# Tracing a minibinder's interface with a UPF0235 protein

The surface covered in this run was a patch of strands and adjoining loops on UPF0235 protein KKA62_03915, from the DPANN group. It offered a few hydrophobic side chains among lysines and asparagines.

Target sequence: MNKDINVNNHMNINNYIINNLIKIKVVPNSKKTELKEENNRLKLHLQAVPDKGKANQALVKFFKKEYNLNVEIKSGKTSREKILKIWE

Starting minibinder, 90 residues: DLMKMMIFEAFVRILSKLYPEGHPNRTEAIDILREQIEEGFSDEELIQTAAMLLSLVLTPKGYEEFGYSEDDDVDYQALVEKEVKKLLNQ

The two are predicted to dock like this:
């Protein structure tokens, strides 16, 4: 994949994209929604919502807003470890 | 395509040692790999996807099953390739 994700103040995530898939870990109950790299892993800190369906919606909205990526959760809908598929 | 079917079967065999049929971790992972085969990804790309999926689903018991300790950096691609090799040697 030759996509260069280039946004202001945002980490470049191209090295984490494998065959249009991204593995992330969600860290809930954060003060600010932001994507961080830790130990060569992507962690998405989310401002908490009380239910996993709303958290999943916030995740999708975050990637669209901050990276202009349309993502679908393909694995881990009820888990903090998730696989997302990028579809443009 | 014989090699892609071997990669898929190897992946299913690995997951069956970790999870019973119907478990979400197994079903979701298998569905992702099947979809990528249908989308036409190369053999190397499919092995990369399988390795990524294993990195999410491998359990402590699975570490021991494949000869790793909890302190090891697991080489998930090598696990997939080893199982593919077993199938090719049948």
């Amino acid at each position: 994949m030759n996509k260069d994700i280039n946004v202001n103040n945002h980490m470049n995530i191209n090295n984490y994209i494998i065959n249009n898939l991204i593995k992330i870990k969600v860290v809930p109950n954060s003060k600010k929604t932001e994507l961080k790299e830790e130990n060569n892993r992507l962690k998405l800190h989310l401002q908490a919502v009380p239910d996993k369906g709303k958290a999943n919606q916030a995740l999708v909205k975050f990637f669209k807003k901050e990276y202009n990526l349309n993502v679908e959760i393909k694995s881990g809908k009820t888990s903090r470890e998730k696989i997302l598929k990028i579809w443009e | 395509d014989l090699m892609k079917m071997m990669i898929f079967e190897a992946f299913v065999r690995i997951l069956s040692k970790l999870y019973p049929e119907g478990h979400p971790n197994r079903t979701e992972a298998i569905d992702i790999l099947r979809e990528q085969i249908e989308e036409g990804f190369s053999d190397e790309e499919l092995i990369q996807t399988a390795a990524m999926l294993l990195s999410l689903v491998l359990t402590p018991k699975g570490y021991e099953e494949f000869g790793y300790s909890e302190d090891d950096d697991v080489d998930y691609q090598a696990l997939v390739e080893k199982e593919v090799k077993k199938l090719l040697n049948q």

Nothing was measured: every structure and outcome here came from computational prediction. Each trial made replacements in the best binder so far, called the baseline.

## Trial 1: Gln36Leu

Gln36, on binder helix 2, hydrogen-bonded to the backbone of target Asn19. Given Gln36Leu, the variant was expected to bind far more weakly than the baseline. No reliable pose emerged. Leucine cannot make that bond, which may have anchored the target's loop.

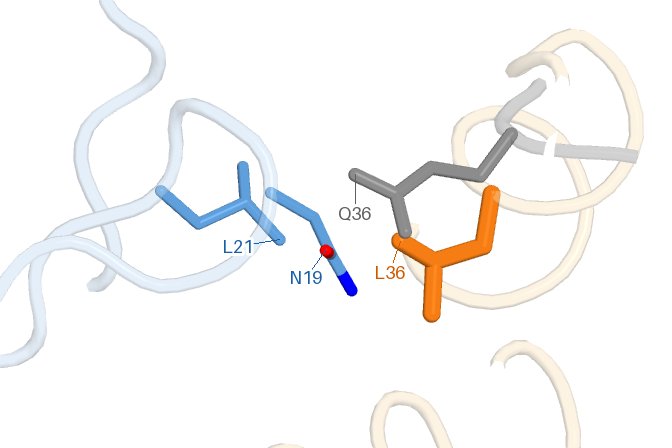
Gln36Leu overlaid on the earlier pose near target Asn19 and Leu21, with the old side chain gray, the new orange and target residues blue. Only one of the repeated predictions is pictured each time, with dashes for its possible hydrogen bonds; the text goes by what most predictions agree on, which may be fewer bonds.

## Trial 2: Phe41Asn and Leu53Ala

The binder's loop residue Phe41 rested against target Asn19, and Leu53, on helix 3, against target Ile83. Set against the baseline, predicted binding was greatly inferior. The complex could not be placed with confidence. Both replacements removed hydrophobic surface, and either could have been responsible.

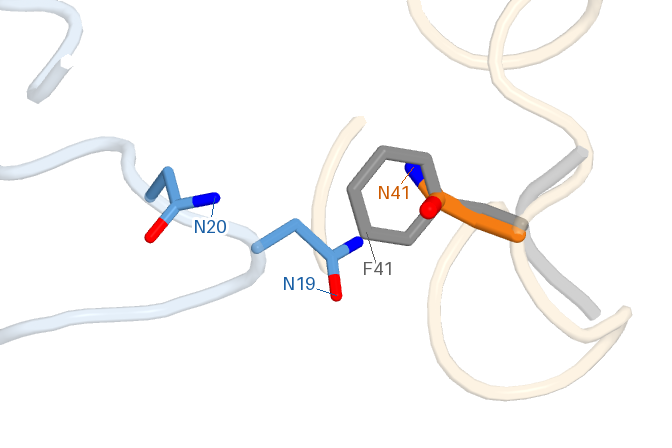
Phe41Asn beside target Asn19 and Asn20.

## Trial 3: Ile32Arg and Phe41Leu

Binder Ile32, on helix 2, nestled among target Leu21, Lys74 and Ile83, while Phe41 touched target Asn19. Introducing these replacements sharply lowered predicted affinity and left the pose uncertain. Arginine plausibly suited a greasy site bordered by lysine poorly, although its effect was not isolated.

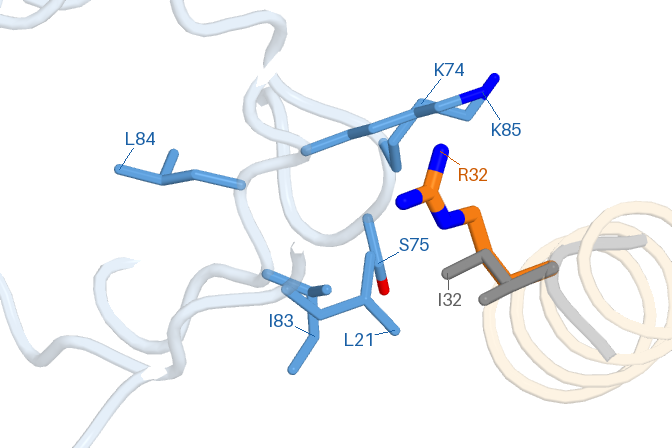
Ile32Arg overlaid on the earlier pose near target Leu21, Lys74 and Ile83.

## Trial 4: Phe41Met and Leu53Ile

These replacements kept hydrophobic side chains where the binder met target Asn19 and Ile83, respectively. Predicted binding went steeply downward, with no dependable pose. Shape may have mattered, since isoleucine branches closer to the helix backbone than leucine, but methionine could also have contributed.

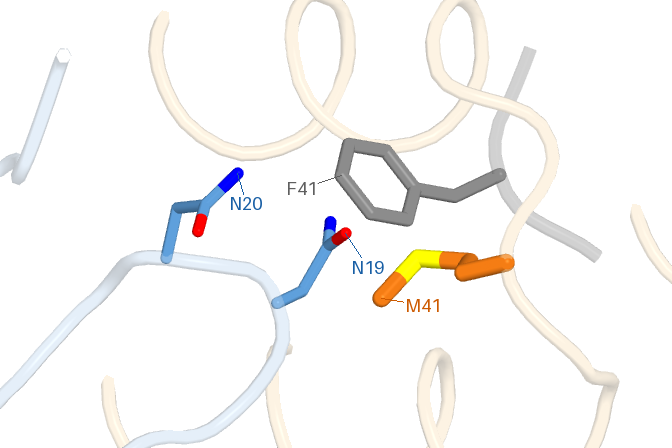
Phe41Met beside target Asn19 and Asn20.

## Trial 5: Phe41Lys and Glu45Gln

Binder Phe41 and Glu45, on helix 3, both leaned on target Asn19, with Glu45 also hydrogen-bonding through its backbone. Given this pair, binding was expected to roughly equal the baseline's, which stayed in place. Lys41 and Gln45 preserved those contacts, and the glutamine side chain added a hydrogen bond to Asn19. An aromatic ring at 41 was apparently dispensable here.

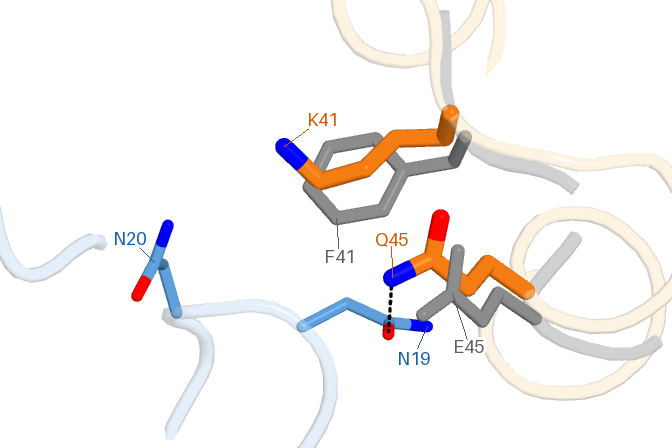
Glu45Gln and Phe41Lys beside target Asn19 and Asn20.

## Trial 6: Glu35Tyr, Glu39Ala, Phe41His and Leu53Phe

On binder helix 2, Glu35 formed salt bridges with target Lys74 and Lys85, and Glu39 with Lys85. Phe41 and Leu53 touched target Asn19 and Ile83. Against the baseline, modelled binding was far inferior, and no convincing complex formed. Losing the acids facing those lysines was one likely cause among several.

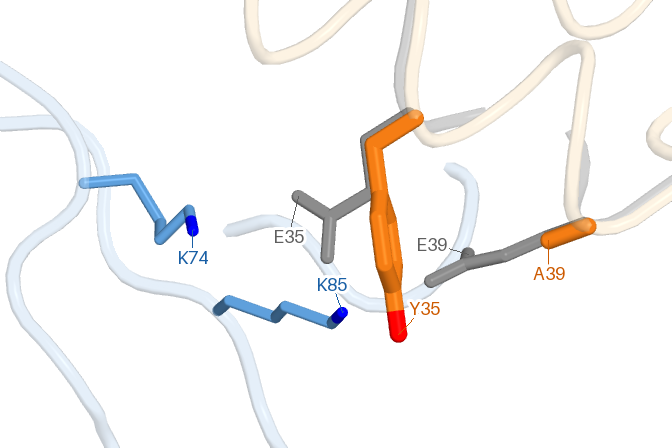
Glu35Tyr and Glu39Ala overlaid on the earlier pose near target Lys74 and Lys85.

## Trial 7: Ile32Trp, Glu35Phe, Phe41Asn and Ser55Ile

Binder Ser55, on helix 3, hydrogen-bonded to target Lys23. Ile32 lay on the target's Leu21 and Ile83, Glu35 paired with its lysines, and Phe41 met Asn19. Introducing these replacements cut predicted affinity drastically, leaving no trustworthy pose. Crowding by tryptophan or lost polar bonds could each have explained it.

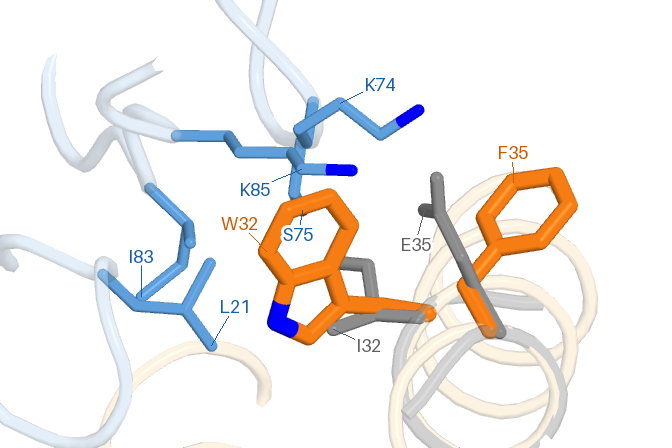
Ile32Trp and Glu35Phe overlaid on the earlier pose near target Leu21, Lys74, Ile83 and Lys85.

## Trial 8: Ile32Leu, Phe41Leu, Glu45Lys and Leu56Arg

Binder Leu56, on helix 3, contacted target Lys23, Glu81 and Ile83. Ile32 sat on the same hydrophobic patch, and Phe41 and Glu45 flanked target Asn19. The predicted shift in binding was strongly downward, and the docking was unresolved. Extra positive charge facing a lysine-rich surface may have contributed.

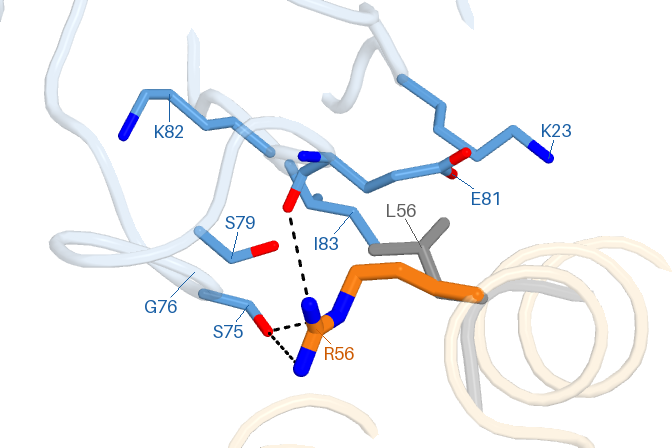
Leu56Arg near target Lys23, Glu81 and Ile83.

## Trial 9: Ile32Thr

Binder Ile32 filled the space among target Leu21, Lys74 and Ile83. Given Ile32Thr, binding was expected to fall short of the baseline's. Threonine only grazed Leu21 and Lys74 and lost Ile83, though binder Leu56 picked up target Ser75. The smaller, more polar side chain probably left the patch poorly covered.

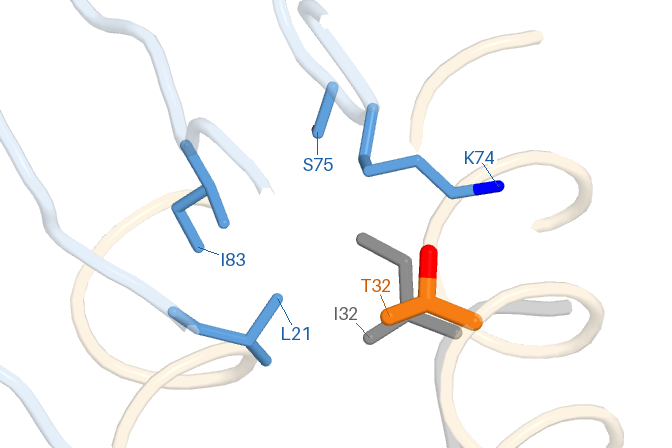
Ile32Thr among target Leu21, Lys74, Ser75 and Ile83.

## Trial 10: Leu56Ala

Binder Leu56 lay across target Lys23, Glu81 and Ile83. Compared with the baseline, the alanine variant's predicted binding was superior, and it became the new baseline. Ala56 still touched Lys23 and Ile83 but no longer Glu81. The contacts did not explain the gain, though the helix may have settled more comfortably.

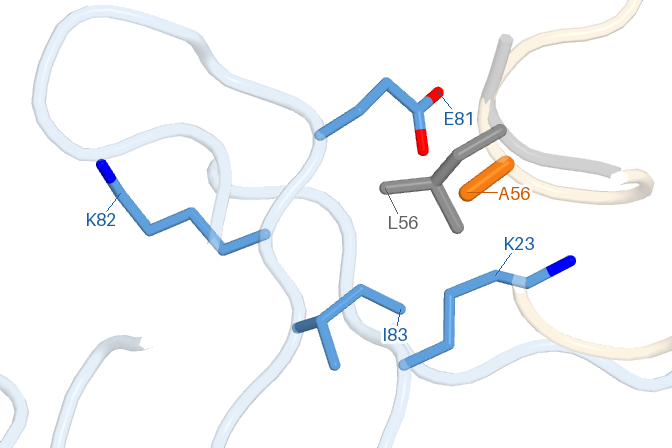
Leu56Ala near target Lys23, Glu81 and Ile83.

## Trial 11: Glu28Asp

Glu28, on binder helix 2, lay against target Ser75 and hydrogen-bonded to it and to the Gly76 backbone. Introducing Glu28Asp kept predicted affinity about level, and the baseline stood. The shorter aspartate still touched Ser75 but lost the hydrogen bonds, suggesting that they contributed little overall.

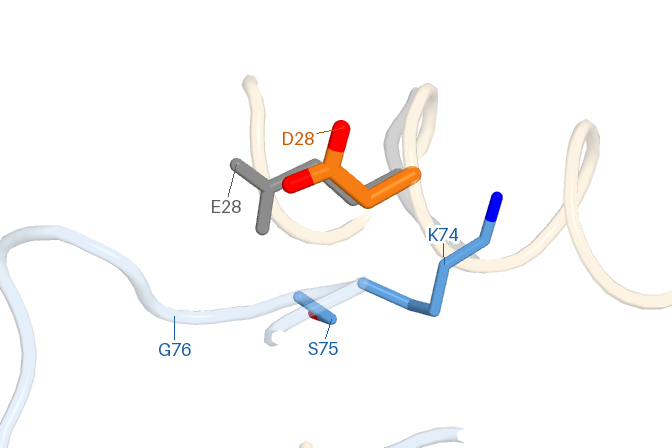
Glu28Asp beside target Lys74, Ser75 and Gly76.

## Trial 12: Glu28Asp and Tyr76Glu

Binder Glu28 was bonded to target Ser75 and Gly76, whereas Tyr76, on binder helix 4, had no persistent target contact. Predicted binding moved downward. Asp28 again only touched Ser75, and Glu76 found no partner. Since Glu28Asp alone had been neutral, Tyr76Glu seemed the liability in this setting, for reasons the contacts did not reveal.

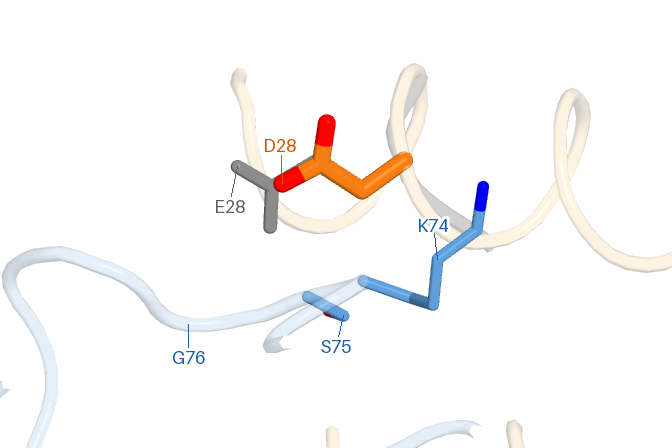
Glu28Asp near target Lys74, Ser75 and Gly76.

## Trial 13: Ile14Val, Glu45Gln, Pro60Leu and Tyr76Glu

Binder Glu45 contacted target Asn19, while Ile14 on helix 1, Pro60 on helix 3 and Tyr76 made no lasting target contact. Given these replacements, the variant was expected to surpass the baseline, and all were carried forward.

Val14 stayed off the interface and Gln45 held Asn19. Leu60 reached target Glu81, Glu76 now formed salt bridges with target Lys23 and Arg41, and binder Tyr63 hydrogen-bonded to target Lys25 and Glu81. Meanwhile, binder Met52 and Leu53 eased off target Ile83, and Ser55 released Lys23. Removing proline may have repositioned the following segment and given Glu76 partners, but no replacement could be credited alone.

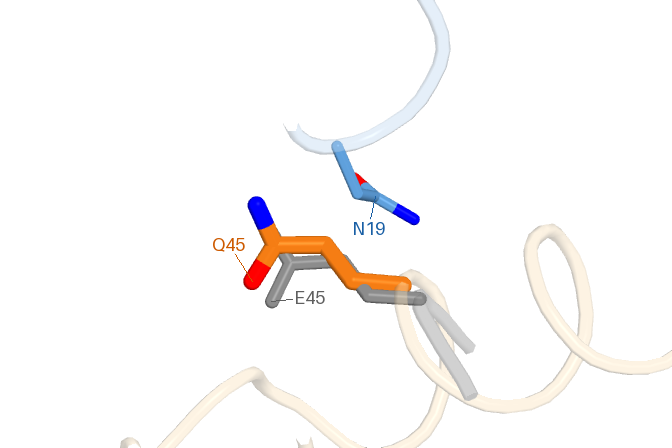
Glu45Gln beside target Asn19.

## Trial 14: Leu53Tyr

Binder Leu53 now only brushed target Ile83. Set against the baseline, the tyrosine variant's computed binding was far inferior, with no credible pose. Leucine may have mattered more for fit or for the binder's own packing than that light contact suggested.

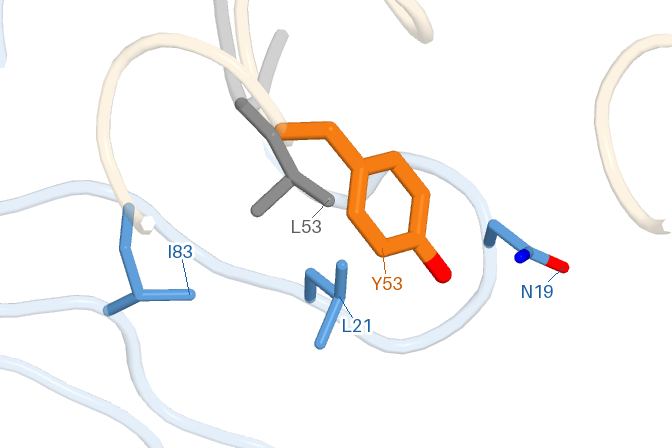
Leu53Tyr near target Asn19, Leu21 and Ile83.

## Trial 15: Thr49Val, Met52Tyr, Ala56Phe and Leu60Met

Along binder helix 3, Thr49 hydrogen-bonded to target Asn19, Met52 covered Ile18 and Leu21 through Lys23, Ala56 skimmed Lys23 and Ile83, and Leu60 touched Glu81. Introducing these replacements left predicted affinity essentially unchanged, so none was kept.

Val49 traded its hydrogen bond for packing on target Ile18 and Asn19. Tyr52 bonded to the target backbone at Tyr16 and Lys23 but gave up Leu21 and Ile22. Phe56 spread across target Lys23, Ser75 and Glu81 through Ile83, while Met60 retained Glu81. Gains and losses perhaps cancelled, and position 56 evidently could accept bulk in this company.

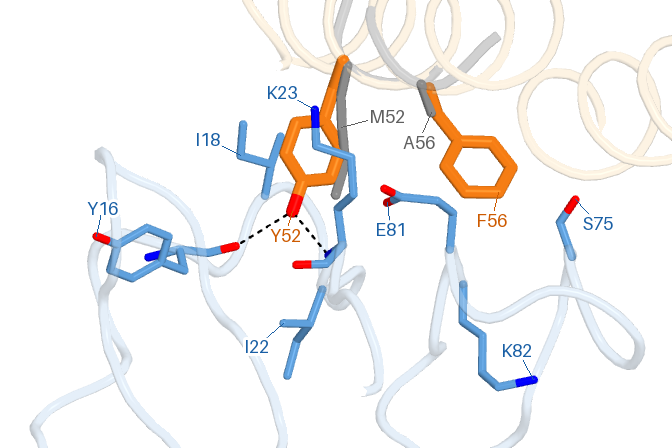
Met52Tyr and Ala56Phe near target Tyr16, Ile18, Lys23, Ser75 and Glu81.

## Trial 16: Glu28Asp and Glu83Met

Binder Glu28 still bonded to target Ser75 and Gly76, and binder Glu83, on helix 4, had no stable target contact. Predicted binding went upward, and this variant became the baseline. Asp28 merely touched Ser75 and Met83 stayed clear of the target, so the contacts offered no explanation. Aspartate's earlier neutrality hinted at an indirect effect of methionine, but the background had changed.

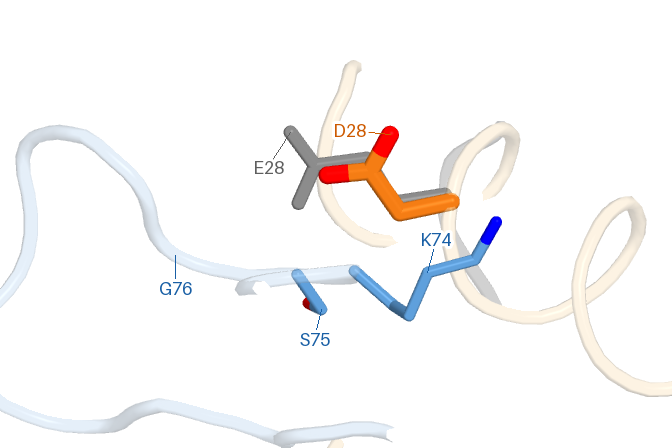
Glu28Asp alongside target Lys74, Ser75 and Gly76.

## What the target wants from a binder

The best design came from trial 16 and carried Ile14Val, Glu28Asp, Glu45Gln, Leu56Ala, Pro60Leu, Tyr76Glu and Glu83Met. It was predicted to bind far better than the start, through a confidently modelled interface.

Final sequence: DLMKMMIFEAFVRVLSKLYPEGHPNRTDAIDILREQIEEGFSDEQLIQTAAMLLSAVLTLKGYEEFGYSEDDDVDEQALVEKMVKKLLNQ

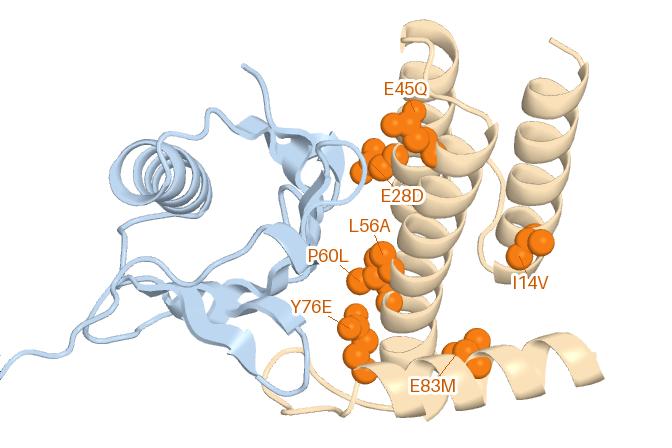
The final complex, with the target pale blue, the binder pale orange and side chains differing from the start as orange spheres.

The predictions favored a hydrophobic center, with binder Ile32 over target Leu21 and Ile83, Met52 along the Leu21 strand, and leucine retained at 53. Alanine outdid leucine at 56, though smallness was not essential. Around target Asn19, they favored hydrogen-bonding partners, especially binder Gln36, supported by Thr49 and the backbone of residue 45.

Acids lined the rim of the favored design. Binder Glu35 and Glu39 faced the target's Lys74 and Lys85 pair, Glu76 met Lys23 and Arg41, Glu70 and Asp71 met Arg80, and Asp73 met Lys43. Binder Leu60 and Tyr63 covered target Glu81, although Glu76 found its partners only in designs that also had Pro60 replaced.

The clearest things to avoid, as modelled, were leucine at 36, threonine at 32 and tyrosine at 53. Stripping the acids from helix 2 or adding arginine near the hydrophobic patch also looked unfavorable, but those changes were only tried in combination.